# Interface mutations in a minibinder designed against a BrnT family toxin

The target was a BrnT family toxin from Pseudomonadota.

Target sequence: MWEWDDDKRQANRAKHGVDFALVEGFDWASAKTEVDLRRDYGEERFESSGLIGERLCVLVYTPRGNRRRLISLRKANAREVERWLT

Starting binder sequence: QDARELIEELMEEILELIRELIEAEEEAEEEEQGNGGGEAIDTLIDRLAILYHYLRRALQSGGPSLRTALRVAERKLRRYKRAARRIIAAARA

Structure prediction before any mutation:
């Protein structure tokens, strides 16, 4: 179950060309997940790399009870694709 | 010849091609030869990755689907190899 801030959805579309709604198609069976330690967010954030349709995508989210709050969604770059395969 | 072995060989070929495409993309960026080919390379890398993943799942599930997976992958890889040669040449022009 997903939730998001509409302002972040619009910003993500402008920045990455990807609509948050696509996250509903994320294939968790394909996912590789890590804790996102790039900054101290005051909460745990996770980064999952996995398939949406025929594209490898990277999503950043935080748990919110029984839901996940989506923060970012983008296509994986080429080195991320290679790493996901190996 | 065992279908499993042939699929593993195709998977190695796919990974090598992905690495060649990544190297070509990085070389173009280092030499500032940006001609717009980066998006086409990224698209092809995505398609190759999906094919690799498809084959990996076929090996994990086993059984009668291996011959079908092999035939599908051989057809797609031939097409992707042709596309890769064209795109790499265009990116280096």
């Amino acid at each position: 179950m997903w939730e998001w801030d509409d302002d972040k959805r619009q910003a993500n579309r402008a920045k990455h060309g990807v609509d948050f709604a696509l996250v509903e198609g994320f294939d968790w069976a394909s996912a590789k997940t890590e804790v996102d330690l790039r900054r101290d967010y005051g909460e745990e954030r996770f980064e999952s790399s996995g398939l949406i349709g025929e594209r490898l995508c990277v999503l950043v989210y935080t748990p919110r009870g029984n839901r996940r709050r989506l923060i970012s969604l983008r296509k994986a770059n080429a080195r991320e694709v290679e790493r996901w395969l190996t | 010849q065992d279908a499993r072995e042939l699929i593993e060989e195709l998977m190695e070929e796919i990974l090598e091609l992905i690495r060649e495409l990544i190297e070509a993309e990085e070389e173009a960026e280092e030499e500032e030869q940006g001609n717009g080919g980066g998006e086409a390379i990224d698209t092809l890398i995505d398609r190759l990755a999906i094919l690799y993943h498809y084959l990996r799942r076929a090996l994990q599930s086993g059984g009668p689907s291996l011959r079908t997976a092999l035939r599908v992958a051989e057809r797609k890889l031939r097409r992707y190899k042709r596309a890769a040669r064209r795109i790499i040449a265009a990116a280096r022009a």

All structures and binding effects described here were computed, and none was measured.

## 1. His53Gln

The first mutation replaced binder His53, in helix 2, which rested against target Ser30, Leu51 and Trp84. Compared with the current lead, then the starting design, the mutant was predicted to bind worse. Gln53 kept Trp84 and reached target Leu85 but lost Ser30 and Leu51, while binder Asp46 gained contact with target Arg55. The flat histidine ring probably filled this site better than a flexible amide.

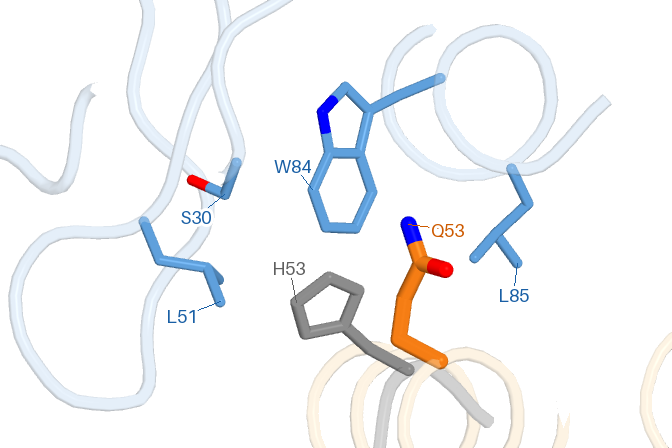
His53Gln, with the old side chain in gray, the new one in orange, and target Ser30, Leu51, Trp84 and Leu85 in blue. Here and below, any dashes link polar atoms that lie close in one sampled model; the description keeps to bonds found in a majority of the models.

## 2. Ile22Leu+Glu26Leu

In binder helix 1, Ile22 lay against target Ala78, Arg79 and Glu82, and Glu26 formed a salt bridge with Arg79. The binder carrying both leucines was predicted to fall far short of the current lead. It could not be placed reliably on the target. Loss of the charge pair, altered branching at position 22, or both may have been responsible.

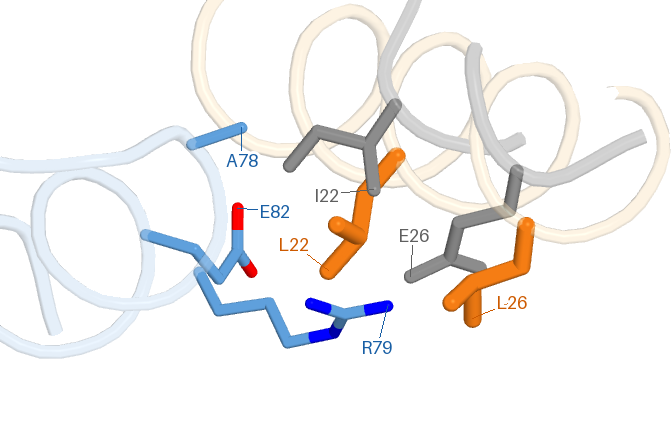
Ile22Leu+Glu26Leu beside target Ala78, Arg79 and Glu82.

## 3. Asp42Glu+Tyr52Thr

In binder helix 2, Asp42 grazed target Ala78 and Tyr52 leaned on target Leu85. The predicted effect of mutating both was neutral, and the lead was retained. Glu42 formed a salt bridge with target Lys75, Thr52 still touched Leu85, and binder Arg56 added packing there. These contacts were either of little value or offset by the smaller side chain at position 52.

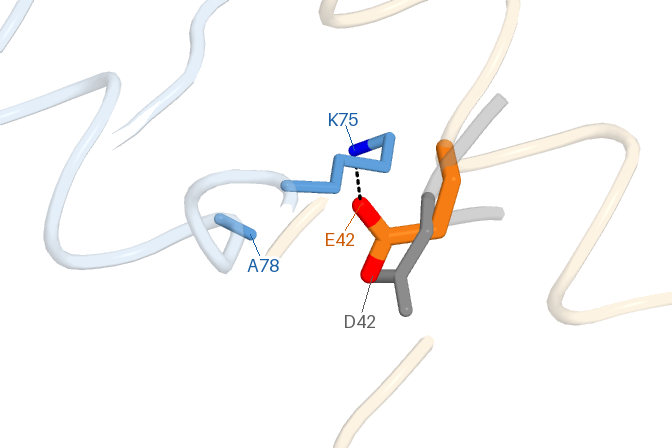
Asp42Glu with target Lys75 and Ala78.

## 4. Ala49Gly+Ile50Thr

Binder Ala49 and Ile50, in helix 2, contacted target Leu85 and Glu54, respectively. When this mutant was assessed against the current lead, its computed binding was far worse. No dependable model of the complex emerged. Both mutations remove nonpolar surface and tend to destabilize helices, so either could have contributed.

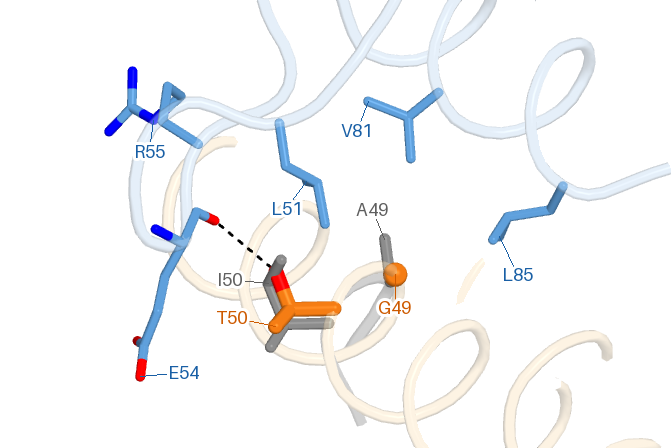
Ala49Gly+Ile50Thr among target Leu51, Glu54, Arg55, Val81 and Leu85.

## 5. Arg19Lys+Asp46Tyr

Both binder residues formed salt bridges, Arg19 in helix 1 with target Glu82 and Asp46 in helix 2 with target Lys75. The double mutant greatly underperformed the current lead in predicted binding. Its position on the target was uncertain. Lysine has less reach than arginine, and tyrosine puts a bulky ring in place of a small acid, but their effects could not be separated.

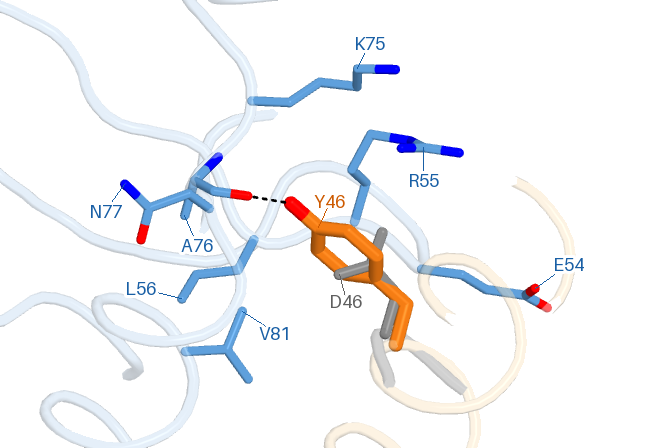
Asp46Tyr with nearby target residues, including Arg55, Leu56 and Lys75.

## 6. Ile22Val

This mutation shortened binder Ile22, the helix 1 residue lying across target Ala78, Arg79 and Glu82. For binding to the target, it was predicted to be strongly unfavorable. No bound arrangement could be assigned with confidence. Because valine keeps the branching and nonpolar character of isoleucine, the result suggested that the full length of this side chain mattered.

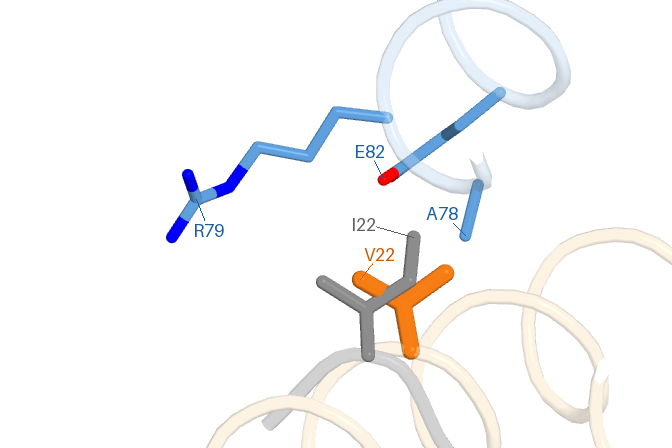
Ile22Val facing target Ala78, Arg79 and Glu82.

## 7. Ile18Lys+Glu26Gln

Binder Ile18, in helix 1, only brushed target Leu85, whereas Glu26 paired with target Arg79. Against the current lead, the mutant's predicted binding was judged far worse. Its contacts could not be established. Glutamine cannot form a salt bridge, and lysine introduced charge at a nonpolar position that may support the binder's fold. Neither explanation was tested alone.

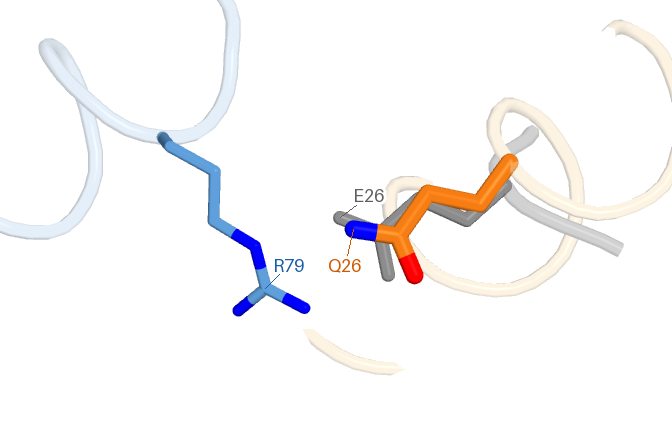
Glu26Gln near target Arg79, with the mutant superimposed on the earlier design's pose.

## 8. Glu25Ala

Binder Glu25, in helix 1, made marginal contact with target Ala78. The binder carrying alanine here roughly matched the current lead in modelled binding and did not replace it. Ala25 had no persistent contact with the target, consistent with a peripheral position that contributed little.

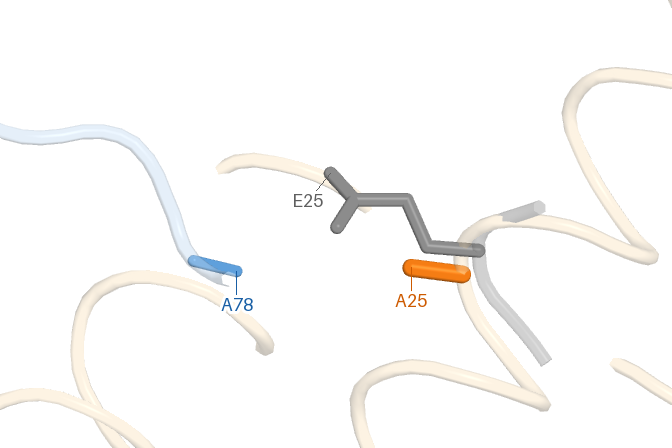
Glu25Ala and target Ala78.

## 9. Ile45Phe+His53Ala

In binder helix 2, Ile45 sat against target Val81, and His53 against target Ser30, Leu51 and Trp84. The combined mutations were computed to be highly unfavorable. The complex was too uncertain to interpret. Phenylalanine may have fitted poorly beside Val81, while alanine would leave most of the histidine site empty.

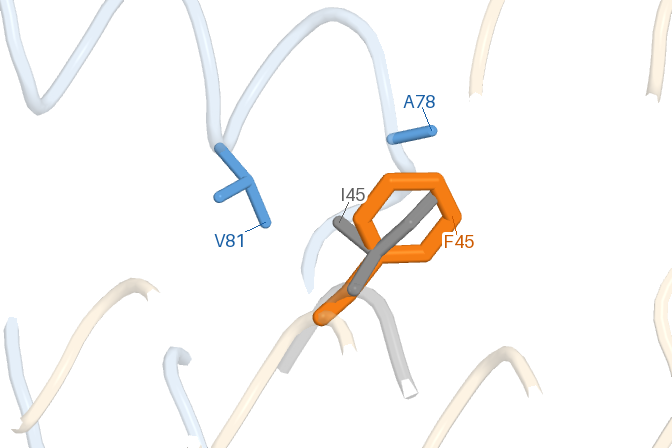
Ile45Phe next to target Ala78 and Val81.

## 10. Ile22Val+Tyr52Arg

This mutant altered binder Ile22, which contacted target Ala78, Arg79 and Glu82, and Tyr52, which contacted target Leu85. Its predicted binding was far worse than that of the current lead. Val22 no longer reached Glu82. Arg52 stayed against Leu85, joined by binder Leu15, but binder Arg56 lost its hydrogen bond to the Leu85 backbone. Since Ile22Val alone had been very costly, the loss could not be assigned to Tyr52Arg.

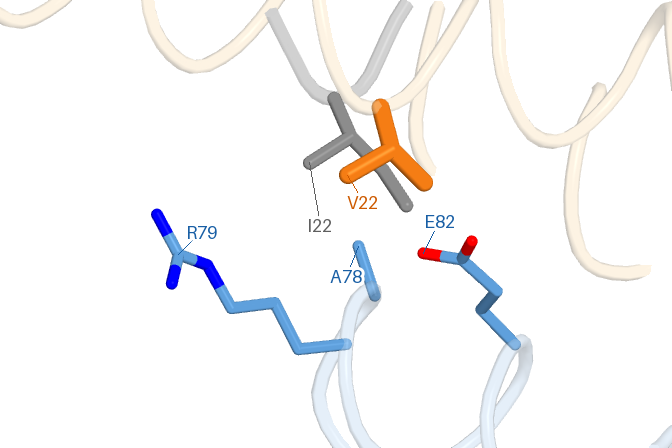
Ile22Val with target Ala78, Arg79 and Glu82.

## 11. Arg19Gln

Binder Arg19, the salt bridge partner of target Glu82, was exchanged for a neutral amide. The resulting binder was predicted to underperform the current lead. Gln19 kept a hydrogen bond to Glu82, binder Leu15 shifted from target Thr86 to Leu85, and binder Ile22 lost target Arg79. A long cationic side chain apparently suited this acidic site and may also have helped seat helix 1.

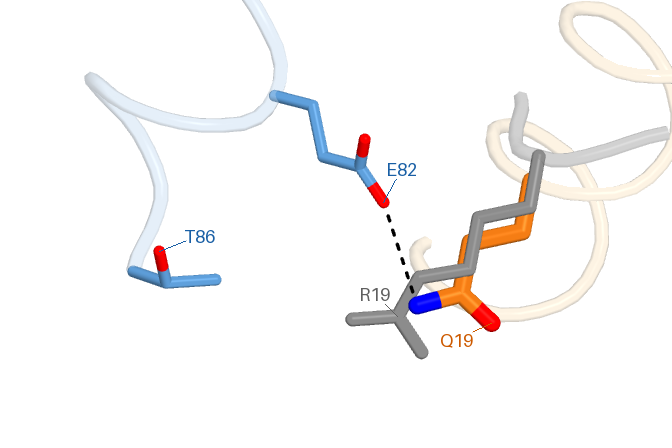
Arg19Gln near target Glu82 and Thr86.

## 12. Asp42Trp+Tyr52Phe

Binder Asp42 lightly touched target Ala78, and Tyr52 rested on target Leu85. The expected effect of this pair on binding was strongly unfavorable. No trustworthy placement was obtained. Replacing a small acid with tryptophan was the more drastic change and the likelier cause, since phenylalanine differs from tyrosine only by a hydroxyl group.

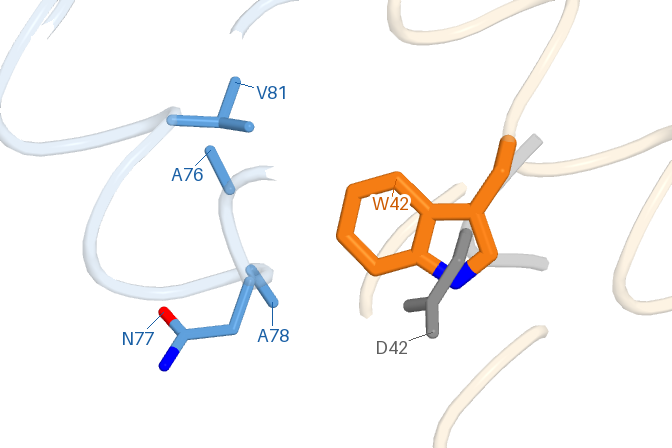
Asp42Trp beside target Ala76, Asn77, Ala78 and Val81.

## 13. Gly34Asn+His53Gln

Binder Gly34 lay in a loop with no lasting target contact, while His53 met target Ser30, Leu51 and Trp84. Compared with the current lead, the mutant had worse computed binding. Asn34 remained unengaged, Gln53 again touched only target Trp84 and Leu85, and binder Leu15 gained Leu85. The resemblance to His53Gln alone pointed to loss of the histidine as the cause.

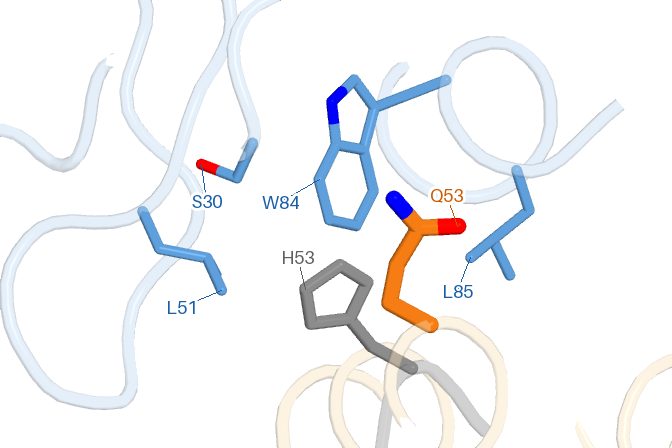
His53Gln among target Ser30, Leu51, Trp84 and Leu85.

## 14. Arg56Lys

Binder Arg56, in helix 2, donated a hydrogen bond to the backbone of target Leu85. The lysine mutant was predicted to bind about as well as the current lead, which was kept. Lys56 made only glancing contact with Leu85, suggesting that the hydrogen bond was dispensable, at least when the positive charge remained.

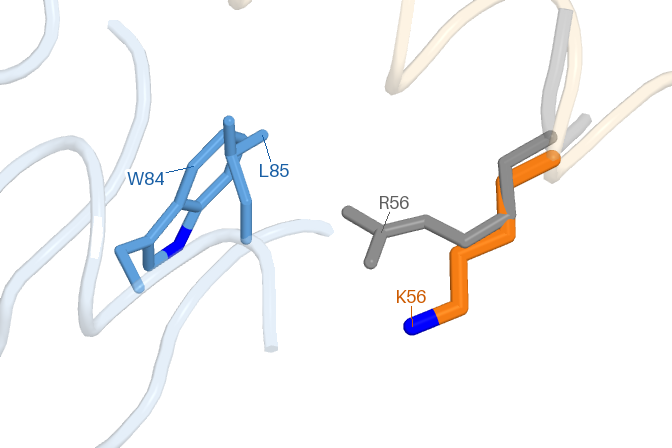
Arg56Lys alongside target Trp84 and Leu85.

## 15. Ala49Tyr

Tyrosine was introduced at binder Ala49, whose methyl group met target Leu85. The mutation was predicted to be very unfavorable for binding. No reliable complex was obtained. Helix 2 probably approached the target too closely here to accommodate an aromatic ring.

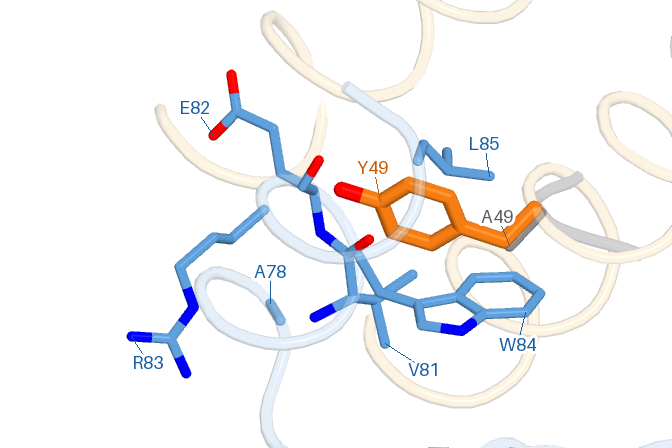
Ala49Tyr overlaid on the earlier design's pose, near target residues including Val81, Glu82, Trp84 and Leu85.

## 16. Ile50Val+Tyr52Phe

Binder Ile50 lay against target Glu54, and Tyr52 against target Leu85. Assessed against the current lead, the mutant was predicted to bind better, and both mutations were carried forward. Val50 and Phe52 kept the same partners, so the contacts did not explain the gain. Trimming a methylene and a hydroxyl may have improved the fit, but neither mutation could be credited individually.

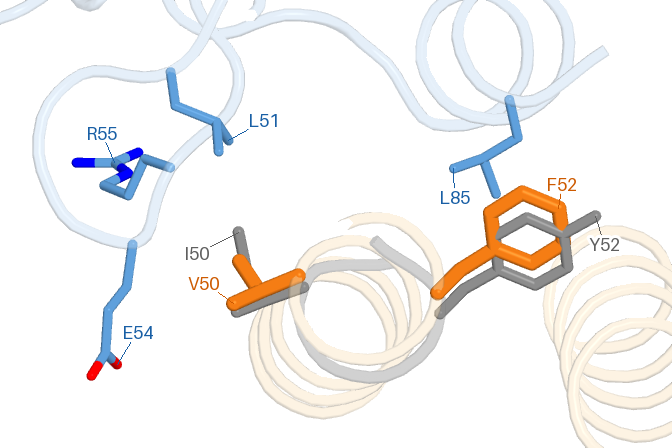
Ile50Val+Tyr52Phe with target Leu51, Glu54, Arg55 and Leu85.

## 17. Ile45Phe

Binder Ile45, which contacted target Val81, was mutated alone in the new lead. The binder carrying phenylalanine underperformed the current lead in predicted binding and was set aside. Phe45 touched target Ala78 instead of Val81, and binder Ala49 lost target Leu85. The larger ring seemed to disturb the close packing of helix 2.

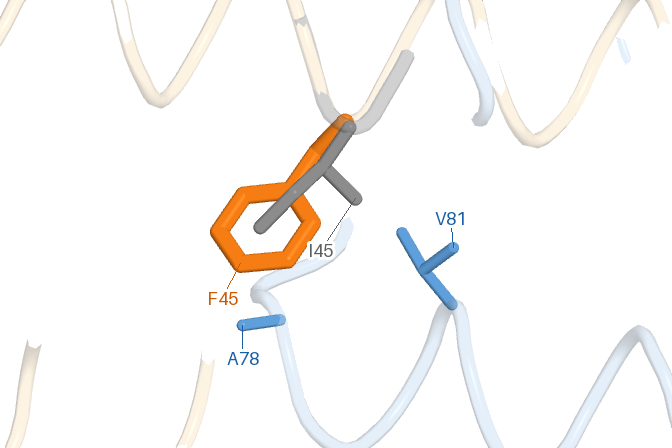
Ile45Phe with target Ala78 and Val81.

## 18. Asp46Asn

Binder Asp46, paired with target Lys75 in a salt bridge, was replaced by its neutral amide counterpart. The predicted effect on binding was favorable, and this mutant became the current lead. Asn46 gave up the salt bridge, settled against target Arg55 and hydrogen bonded to the backbone of target Leu56. Binder Val50 also gained target Leu51. An amide can both donate and accept hydrogen bonds and is easier to bury than a carboxylate, which may have outweighed the lost charge pair.

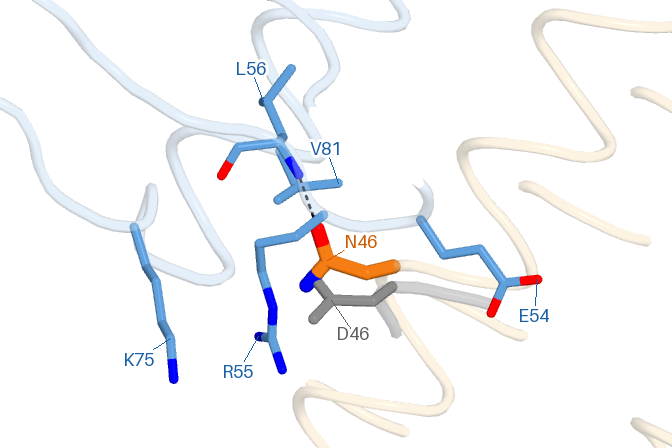
Asp46Asn among target Glu54, Arg55, Leu56, Lys75 and Val81.

## 19. Ile22Val+His53Gln

The updated lead was mutated at Ile22, against target Ala78, Arg79 and Glu82, and at His53, against target Ser30, Leu51 and Trp84. Its computed binding was judged worse than that of the current lead, and neither mutation was kept. Val22 lost Glu82, and Gln53 retained only Trp84. Binder Leu15 moved from target Thr86 to Leu85, binder Ile18 reached Glu82, and binder Arg57 formed a salt bridge with target Asp27. These additions apparently did not make up for the lost packing.

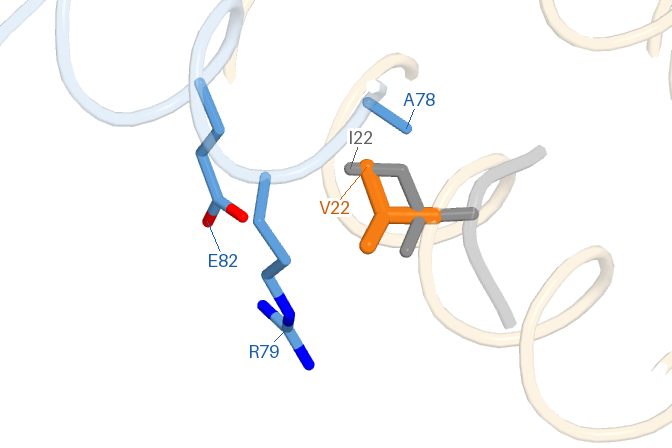
Ile22Val opposite target Ala78, Arg79 and Glu82.

## Final design and target preferences

The best design overall carried Asp46Asn+Ile50Val+Tyr52Phe. It was predicted to bind better than the starting design, and its interface was modelled with confidence.

Final binder sequence: QDARELIEELMEEILELIRELIEAEEEAEEEEQGNGGGEAIDTLINRLAVLFHYLRRALQSGGPSLRTALRVAERKLRRYKRAARRIIAAARA

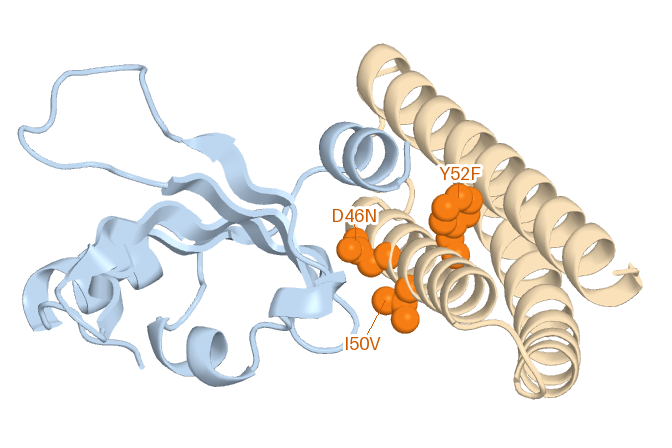
The final complex, with the target in pale blue, the binder in pale orange and the side chains that differ from the start as orange spheres.

On binder helix 1, the predictions favored a full-length isoleucine at position 22 against target Ala78, Arg79 and Glu82, flanked by complementary charges. Arg19 paired with target Glu82 and Glu26 with target Arg79, although Glu26 was never mutated alone.

On binder helix 2, they favored an aliphatic Ile45 against target Val81, a small Ala49 against target Leu85, and the His53 ring against target Ser30, Leu51 and Trp84. A neutral amide at position 46, reaching the backbone of target Leu56, was preferred to an acid, and the nonpolar Val50 and Phe52 were favored as a pair. In the final model, binder Thr43 also hydrogen bonded to target Arg55 and binder Arg47 paired with target Glu54, but neither position was varied. Binder positions 25 and 56 tolerated the mutations tried, and Arg56 lay near the like charge of target Lys32.

The predictions argued against aromatic bulk at binder positions 45 and 49, shortening Ile22, neutralizing Arg19 and removing the His53 ring. Large rings at positions 42 and 46, lysine at 18, and Ala49Gly+Ile50Thr were also disfavored, on evidence from double mutants only. Overall, the predictions favored small adjustments of size and polarity that preserved close packing against the target helix running from Ala78 to Leu85.